User: What surface of the target does this antibody Fv cover?

Expert: In the final model it covers a patch of helices and loops toward the N-terminus of a DUF2384 domain-containing protein from an unclassified Arthrobacter. All structures and binding effects here are model predictions, not experimental findings.

User: The target sequence is MSDGPEVIAQRLLTLLGDDVVAALLDVSTGEPGRWAIGQEVPNEEYLVKLADLDTLAGHLRTAFTPAQARLWLEGHDAHLNDRPIDVYRREGSAAVIEAIRAHEQGAFA
The starting Fv is VH: QVQLKESGPGLVAPSQSLSITCTVSGFSLTRYAVHWVRQPPGKGLEWLGVILIRGKEIYNSALMSRLSINRDNSKSQVFLKLNSLQTDDTAIYYCARPSPSHGSSFSYWGQGTLVTVSA VL: DIQMTQSPASLSASVGETVTITCRASENVYDELAWYQHKQGKSPQLLVYNANKLAEGVPSRFSGSGSGTQFSLKINSLQPEDFGSYYCQHLYYPVDTFGGGTKLEIK

Backbone model:
């Protein structure tokens, strides 16, 4: 049973805040909030992007606190040799999830 | 084509209630919120409120005690009701819809309907 | 609710002049700001969205700028059809508000 775009947007905003969610999705800062309250429905492209970002958010929750997740997304990550937020915008969640896994594995080394 | 059209009473006495209907076409009320805006003579635009895609209403806090917005999705109609009218409620009333892409700016407006509140 | 302070309230100018109208938000609205032209007897018309993006069909003599709490609309080389009223509006959910408006009159 999949959640609708309003519930997904609410969940993302709770974890990451308006500005980070909007930056990840490359939309205006108010757009995810308008989805979260049902002022608009995302088009099909953004429904897919919301679901993908929600998958990433699940991994972020297991690896980081909300504050840590926001800092990690916007900082430089050695595994990616880039900012995770920029990699996400180019490639989607898969590469960023691999970087989260590498981060977790490195904590044991 | 997206269209919105307001229909109102024209002249109403003070202390009574105002009812305006916005009839929409070219989109579903379950996909786009509909906003209400008015302009009193010689004054600026005033946002009144919105009915959201699931039917929840949000109001301008200055008017929320007198204002209600409802809809009938099957008739593609949105209704504005303003109670306890005063003469300064005289205005042109518009319904408007957000743009379909990035942002929620109002690209689609009705023609407006003048409501005069006079004894 | 976020308040929008627009200035000037009225402005007189001649055809061919350049004018600037400003708008200040009481709180950060990021780039969630629109500008409208409103002529008497007509519905408002969108000029600028997301602070600096020109709506379809709007002449390039119009431009918007700013972010956060400070915004401007610039009209280069005024034409006779540009006289009327102008409004800013923030669109940073959940409540929208308009600025007080600027009446642009021919000198």
């Amino acid at each position: 049973m999949s959640d609708g775009p309003e519930v997904i947007a609410q969940r993302l905003l709770t974890l990451l805040g308006d500005d980070v969610v909007a930056a990840l999705l490359d939309v205006s800062t108010g757009e995810p909030g308008r989805w979260a309250i049902g002022q608009e429905v995302p088009n099909e492209e953004y429904l897919v992007k919301l679901a993908d970002l929600d998958t990433l958010a699940g991994h972020l929750r297991t690896a980081f606190t909300p504050a840590q997740a926001r800092l990690w997304l916007e900082g430089h990550d050695a595994h990616l040799n880039d900012r995770p937020i920029d990699v996400y915008r180019r490639e989607g969640s898969a590469a960023v999830i691999e970087a989260i896994r590498a981060h977790e594995q490195g904590a044991f080394a | 084509q997206v269209q919105l059209k307001e229909s109102g009473p024209g002249l109403v006495a003070p202390s009574q209630s105002l009812s305006i209907t916005c009839t929409v076409s070219g989109f579903s009320l379950t996909r786009y919120a509909v906003h209400w805006v008015r302009q009193p003579p010689g004054k600026g635009l005033e946002w009144l409120g919105v009915i959201l895609i699931r039917g929840k209403e949000i109001y301008n806090s200055a008017l929320m005690s007198r204002l209600s917005i409802n809809r009938d999705n099957s008739k593609s109609q949105v209704f504005l009701k303003l109670n306890s009218l005063q003469t300064d409620d005289t205005a042109i009333y518009y319904c408007a819809r957000p743009s379909p892409s990035h942002g929620s700016s109002f690209s689609y407006w009705g023609q407006g309907t003048l409501v005069t509140v006079s004894a | 609710d976020i308040q929008m302070t627009q200035s000037p309230a009225s402005l007189s100018a001649s055809v061919g002049e350049t004018v600037t109208i400003t708008c200040r938000a009481s709180e950060n609205v990021y780039d969630e700001l629109a500008w409208y032209q409103h002529k008497q007897g007509k519905s408002p018309q969108l000029l600028v969205y997301n602070a600096n993006k020109l709506a379809e069909g709007v002449p390039s003599r119009f431009s918007g700028s700013g972010s956060g709490t400070q915004f401007s609309l610039k009209i280069n080389s005024l034409q006779p059809e540009d006289f009327g009223s102008y409004y800013c509006q923030h669109l940073y959910y959940p409540v929208d508000t308009f600025g007080g408006g600027t009446k642009l009159e021919i000198k």
How are residues identified?

Expert: Binder residues carry HC for the heavy chain or LC for the light, numbered sequentially along each chain; unprefixed residues are the target's. Each mutant is built from and compared with the incumbent, the best design so far. The starting design cannot be placed reliably on the target, so its contacts are unknown.

User: I need a binder at least as good as the incumbent. Is LC p.Glu32Lys, in CDR-L1, predicted to clear that bar?

Expert: No, it falls short. Its placement is also uncertain, so no contact explains the cost of reversing this charge.

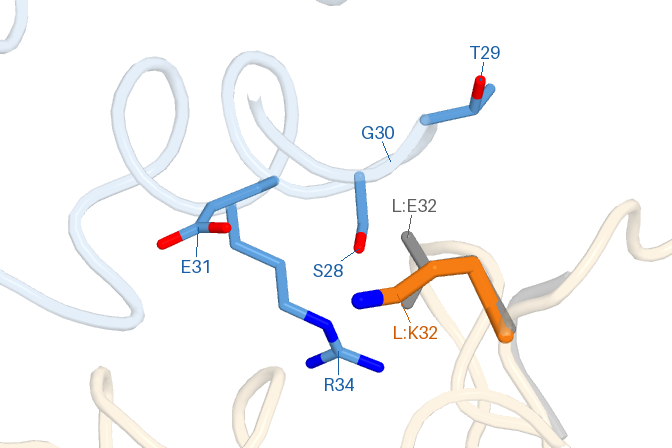
LC p.Glu32Lys near target Ser28, Gly30 and Arg34, with the old side chain gray, the new one orange and target residues blue. Only one of the repeated predictions is pictured each time, with dashes for its possible hydrogen bonds; the text follows the consensus of the predictions, so the two can differ.

User: If we make LC p.Tyr92Arg in CDR-L3, do we lose predicted affinity?

Expert: Yes, it falls. A flexible cation replaces an aromatic ring, but without a dependable binding mode the cause is unclear.

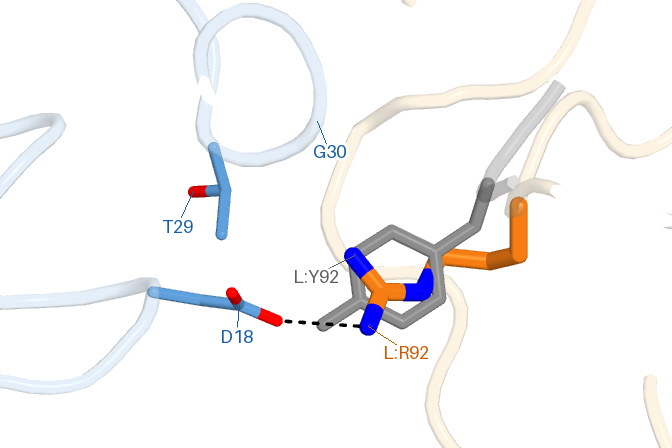
LC p.Tyr92Arg with target Asp18, Thr29 and Gly30.

User: Do LC p.Tyr30Phe and LC p.Asn50Tyr, in CDR-L1 and CDR-L2, make a weaker binder?

Expert: No, predicted binding is about unchanged. Removing a hydroxyl and adding a ring leaves the placement unresolved, and neither mutation is kept.

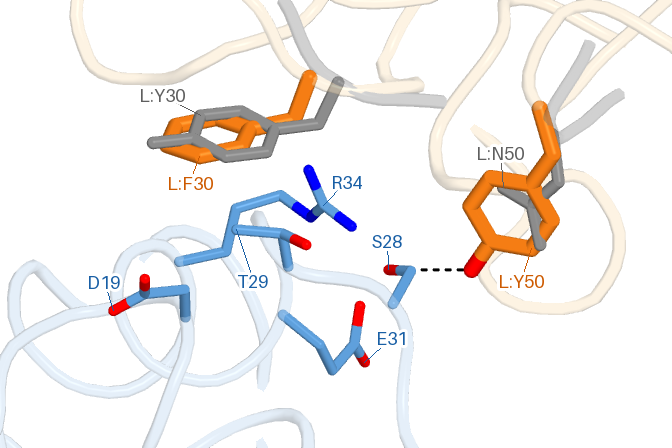
LC p.Tyr30Phe and LC p.Asn50Tyr with target Asp19, Ser28 and Thr29.

User: Does HC p.Ser104Trp, in CDR-H3, enhance binding?

Expert: No, it reduces modelled binding. Tryptophan may be too bulky here, though no trustworthy structure supports that guess.

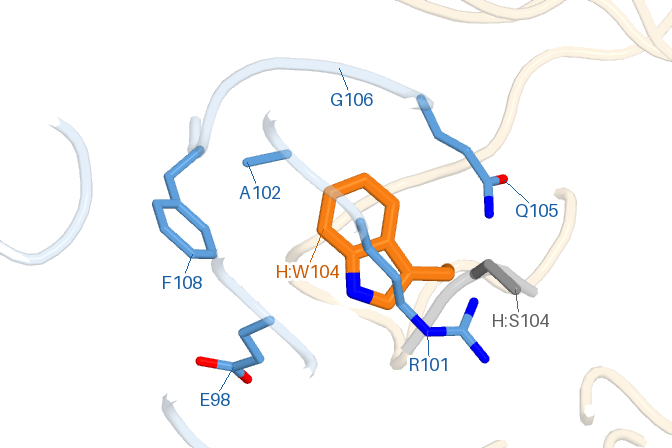
HC p.Ser104Trp near target Arg101, Gln105 and Phe108, with the old binder laid onto the new pose.

User: Is LC p.Glu32Arg expected to at least equal the incumbent?

Expert: No, it falls short, again without a settled position. Both lysine and arginine fare worse than glutamate, suggesting that positive charge is unwelcome here.

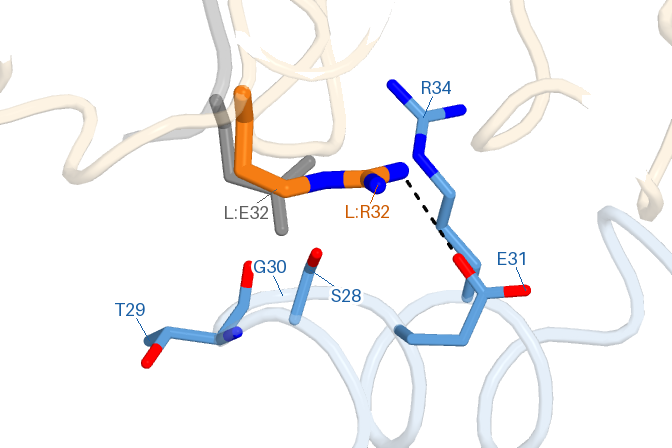
LC p.Glu32Arg with target Ser28, Gly30 and Arg34.

User: With LC p.Asp31Glu in CDR-L1 and LC p.Asp96Tyr in CDR-L3, do we lose affinity?

Expert: No, the predicted gain is large, and this mutant becomes the incumbent. The Fv now docks convincingly. LC Glu31 rests against Ser28 and hydrogen-bonds to Thr29, including its backbone, while LC Tyr96 lies against Gln39 and hydrogen-bonds to it. The longer side chains plausibly reach two target loops that the aspartates could not, though neither mutation can be credited alone.

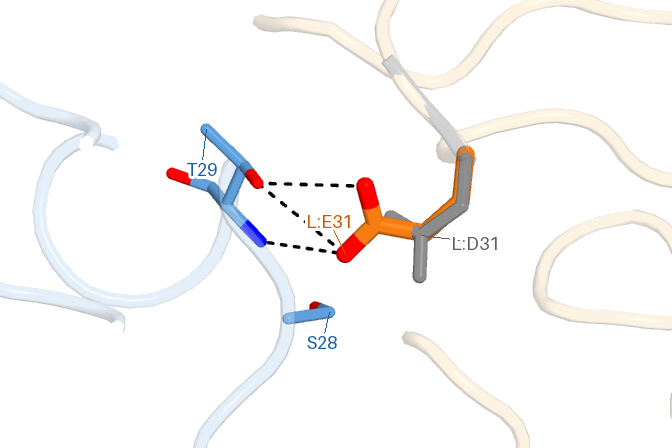
LC p.Asp31Glu with target Ser28 and Thr29.

User: LC Val29, in CDR-L1, makes no lasting target contact. Does LC p.Val29Ile weaken binding?

Expert: No, predicted binding is about the same, and the incumbent stays. HC His35 gains a hydrogen bond to Gln39, but the isoleucine stays off the target, which probably explains why its extra carbon matters little.

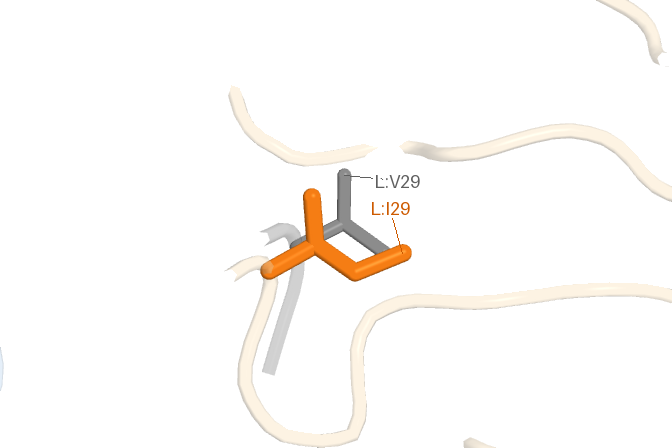
LC p.Val29Ile, with no target residue close enough to draw.

User: HC Arg31, in CDR-H1, grazes Val41, and LC Asn50 grazes Ser28. Does HC p.Arg31Trp with LC p.Asn50Ser enhance binding?

Expert: No, it reduces predicted binding. The tryptophan still only skims Val41, and the serine loses touch with Ser28. The ring seems to gain little burial, but such marginal contacts hardly explain the decline.

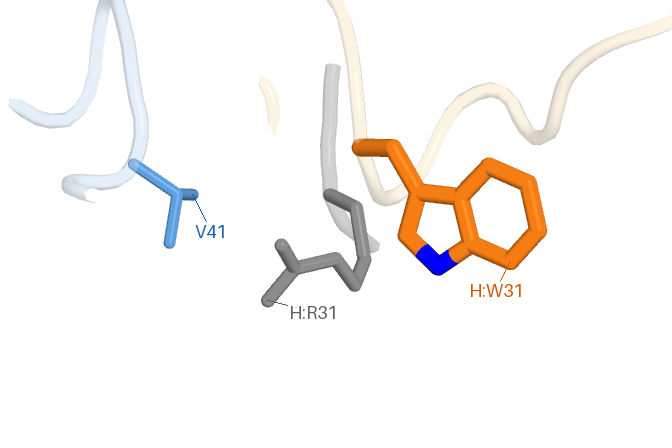
HC p.Arg31Trp with target Val41.

User: HC Ser104 sits against Arg34 and hydrogen-bonds to it and Glu40. Is HC p.Ser104Leu at least as good as the incumbent?

Expert: No, it is predicted to fall far short, and the docking becomes unreliable. Leucine's side chain cannot hydrogen-bond and probably crowds this charged spot, consistent with tryptophan's earlier result.

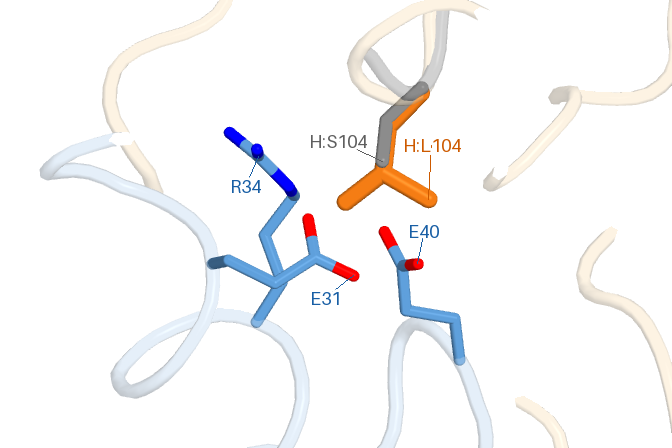
HC p.Ser104Leu laid onto the earlier design's pose, with target Glu31, Arg34 and Glu40.

User: In CDR-H2, HC Ile53 contacts Glu40 and Val41 and shares a backbone hydrogen bond with Gly38, while HC Arg54 forms a salt bridge with Glu6. Do we lose affinity with HC p.Ile53Tyr and HC p.Arg54Gly?

Expert: Yes, computed affinity falls. The tyrosine spreads over Gly38 through Val41 and hydrogen-bonds to Glu6, and HC Pro100 meets Glu40. However, the backbone bond is gone and the glycine touches nothing. The new contacts apparently cannot replace that bond and the salt bridge.

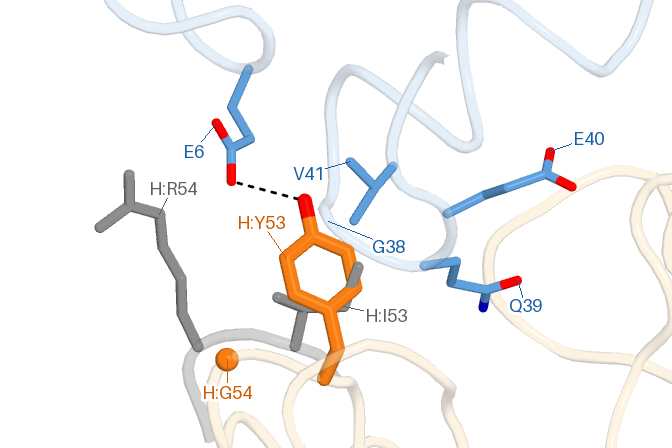
HC p.Ile53Tyr and HC p.Arg54Gly with target Glu6 and Gly38 through Val41.

User: LC Leu91, in CDR-L3, hydrogen-bonds to Arg34 through its backbone. Does LC p.Leu91Thr make a weaker binder?

Expert: No, a stronger one by prediction, and it becomes the incumbent. The backbone bond persists. LC Tyr93 settles against Arg34 and leaves Ile37, while LC Glu32 stops leaning on Gly30. The smaller threonine may let the loop fit better around Arg34, an indirect benefit.

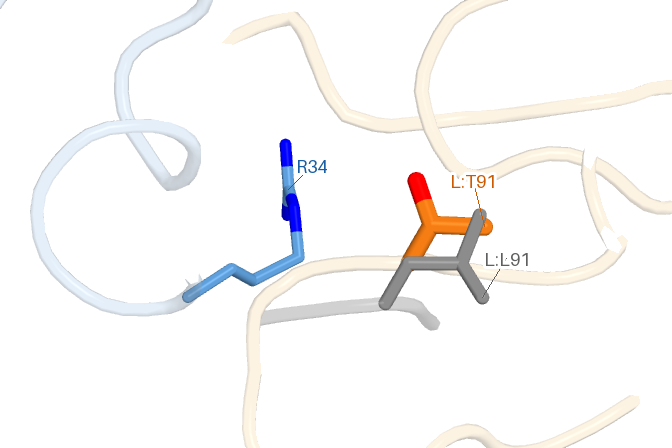
LC p.Leu91Thr with target Arg34.

User: HC Leu52, in CDR-H2, lies against Gln39, and LC Tyr30 against Thr29. Does HC p.Leu52Tyr with LC p.Tyr30Phe enhance binding?

Expert: No, predicted binding drops sharply, and the Fv loses its defined position. A ring at HC position 52 may crowd the Gln39 loop. The lost LC hydroxyl could also matter, since its earlier neutral result came in a pair and without a reliable interface.

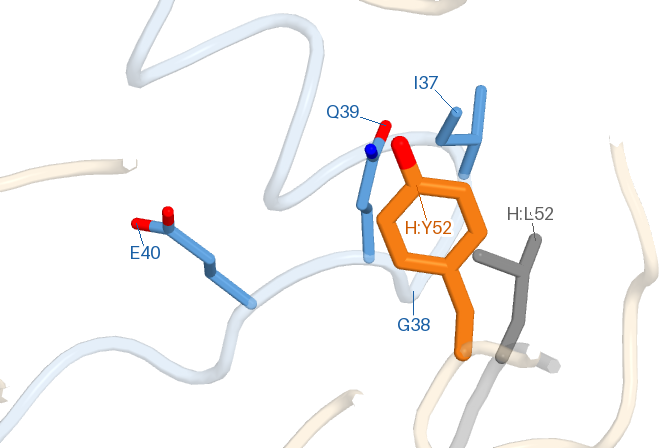
HC p.Leu52Tyr laid onto the earlier design's pose, with target Ile37 through Glu40.

User: HC Ile53 covers Gly38, Glu40 and Val41, keeping its backbone bond. LC Tyr93 hydrogen-bonds to Asp18 and lies across it, Gly30, Gly33 and Arg34. Does HC p.Ile53Gly with LC p.Tyr93Gln match the incumbent?

Expert: No, it falls far short in the prediction, with no credible docking. Glycine removes a hydrophobic side chain, and glutamine lacks tyrosine's flat face. Both chains probably lose packing, in unknown shares.

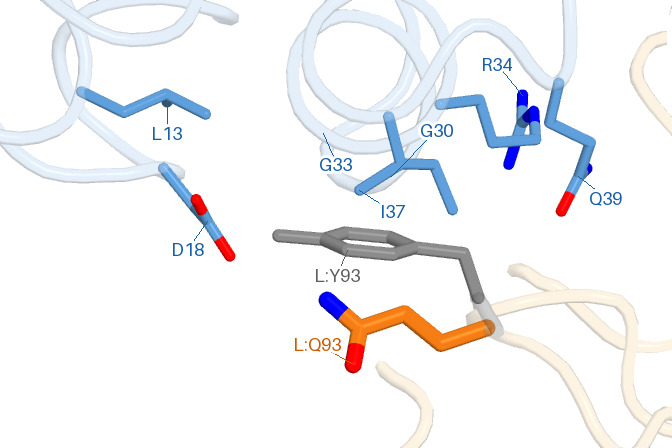
LC p.Tyr93Gln with target Asp18, Gly30, Gly33 and Arg34.

User: The backbone of LC Pro94 and the side chain of LC Tyr96 hydrogen-bond to Gln39. Do LC p.Pro94His and LC p.Tyr96Pro cost affinity?

Expert: Yes, modelled affinity falls steeply. The histidine contacts Ile37 and HC Pro100 reaches Glu40, but the new proline misses the target and both bonds to Gln39 disappear. LC Tyr93 also lets go of Gly30 and its bond to Asp18. Moving the proline likely reshapes CDR-L3.

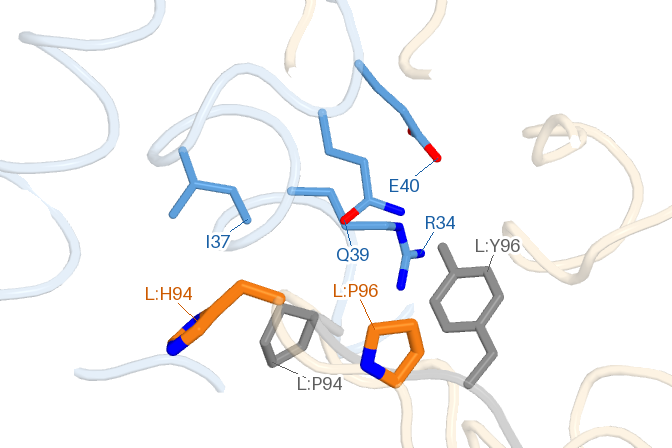
LC p.Pro94His and LC p.Tyr96Pro with target Arg34, Ile37 and Gln39.

User: LC Tyr92 hydrogen-bonds to Asp18 and covers Thr29 and Gly30, while LC Tyr96 bonds to Gln39. Do LC p.Tyr92Met and LC p.Tyr96Phe weaken binding?

Expert: Yes, predicted binding is much weaker, and the placement becomes uncertain. Neither replacement has a hydroxyl, so lost hydrogen bonds are a likely cause. Methionine also gives up the ring, as arginine did there earlier.

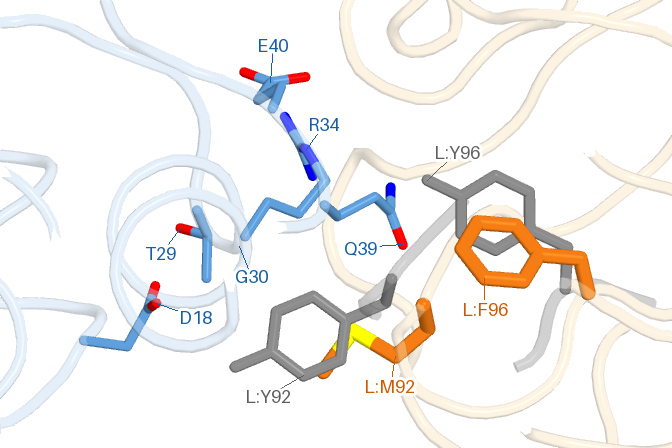
LC p.Tyr92Met and LC p.Tyr96Phe with target Asp18, Thr29, Gly30 and Gln39.

User: HC Ser104 now simply rests on Arg34, and LC Asn52, in CDR-L2, has no persistent contact. Does HC p.Ser104Gly with LC p.Asn52Asp enhance binding?

Expert: Yes, it enhances predicted binding, and both mutations enter the incumbent. The glycine just brushes Arg34 and Glu40, and the aspartate stays off the target. HC Ala33 now meets Gln39, while LC Glu32 regains Gly30 and LC Tyr93 regains Ile37. Glycine may allow a closer approach, which fits the losses with leucine and tryptophan, but the aspartate could contribute too.

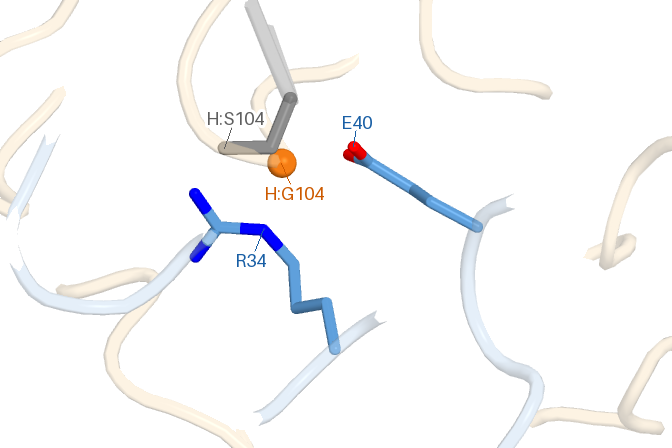
HC p.Ser104Gly with target Arg34 and Glu40.

User: HC His102, in CDR-H3, has no stable contact, and LC Pro94 now only skims Ile37 and Gln39. Does HC p.His102Tyr with LC p.Pro94Leu at least equal the incumbent?

Expert: No, it is predicted to fall short. The tyrosine finds no partner, while the leucine rests on Ile37. HC Ala33 and HC Gly103 gain backbone bonds to Gln39 and Arg34 respectively, and HC Pro100 meets Glu40. However, HC Ile53 leaves Val41 and LC Tyr92 leaves Thr29. The contacts give no clear explanation, though proline may help hold CDR-L3 in shape.

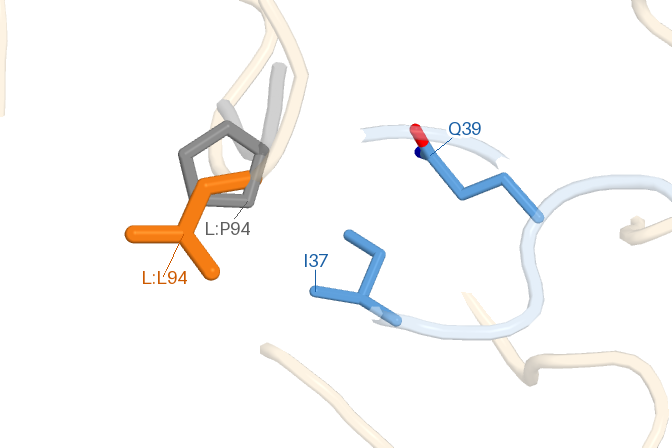
LC p.Pro94Leu with target Ile37 and Gln39.

User: HC Ile58, in CDR-H2, grazes Ile37. LC Tyr93 bonds to Asp18 and spans Gly30, Gly33, Arg34 and Ile37. Do we lose affinity with HC p.Ile58Gly and LC p.Tyr93Lys?

Expert: Yes, predicted affinity falls. Neither new residue holds a contact. HC Ala33, HC Pro98 and HC Pro100 gain contacts along Gln39 and Glu40, but HC Ile53 slips off Val41 and LC Tyr92 off Thr29. Losing the broad tyrosine ring seems the likelier cause, although it is not isolated.

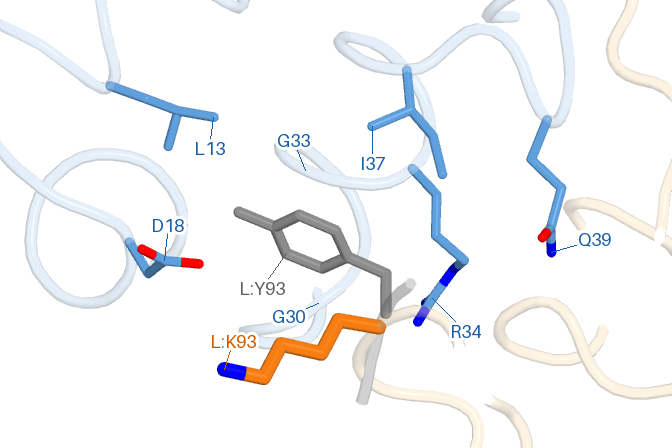
LC p.Tyr93Lys with target Asp18, Gly33, Arg34 and Ile37.

User: Which design comes out best overall?

Expert: The one carrying LC p.Asp31Glu, LC p.Leu91Thr, LC p.Asn52Asp, LC p.Asp96Tyr and HC p.Ser104Gly. It is predicted to bind far better than the start, with a confidently modelled interface.
Its sequence is VH: QVQLKESGPGLVAPSQSLSITCTVSGFSLTRYAVHWVRQPPGKGLEWLGVILIRGKEIYNSALMSRLSINRDNSKSQVFLKLNSLQTDDTAIYYCARPSPSHGGSFSYWGQGTLVTVSA VL: DIQMTQSPASLSASVGETVTITCRASENVYEELAWYQHKQGKSPQLLVYNADKLAEGVPSRFSGSGSGTQFSLKINSLQPEDFGSYYCQHTYYPVYTFGGGTKLEIK

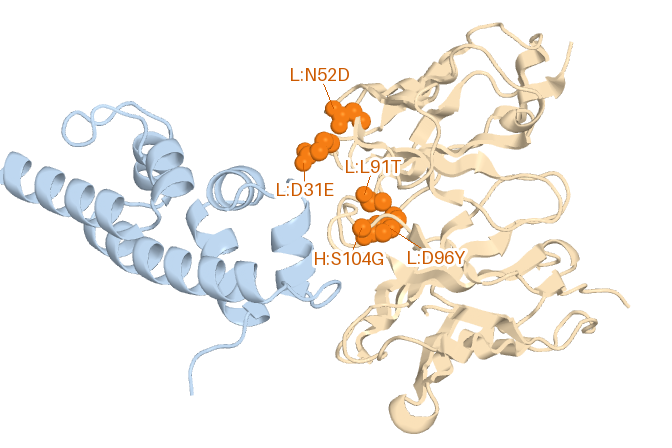
The final complex, with the target pale blue, the binder pale orange and side chains that differ from the start as orange spheres.

User: What does this target want from a binder?

Expert: The predictions favor acidic side chains facing Ser28 through Arg34. LC Glu31 hydrogen-bonds to Thr29, and LC Glu32 bonds to Ser28 and the Thr29 and Gly30 backbone while forming a salt bridge with Arg34. That bridge may explain why lysine and arginine fare poorly at LC position 32.

They also favor tyrosines in CDR-L3. LC Tyr92 and LC Tyr93 offer hydroxyls to Asp18 and flat rings to the glycine-bearing helix, while LC Tyr96 bonds to Gln39. Nearby, LC Tyr30 covers Thr29. On the heavy chain, HC Ala33, HC Leu52 and HC Ile53 fit aliphatic side chains against the Gly38 to Val41 loop, and HC Arg54 pairs with Glu6.

Around Arg34, smaller residues are favored: threonine at LC position 91 and possibly glycine at HC position 104. Since many mutations come in pairs, individual roles remain tentative, but the predictions argue against bulk at HC position 104, rings at HC positions 52 and 53, positive charge at LC position 32, and replacing LC Pro94 or the CDR-L3 tyrosines.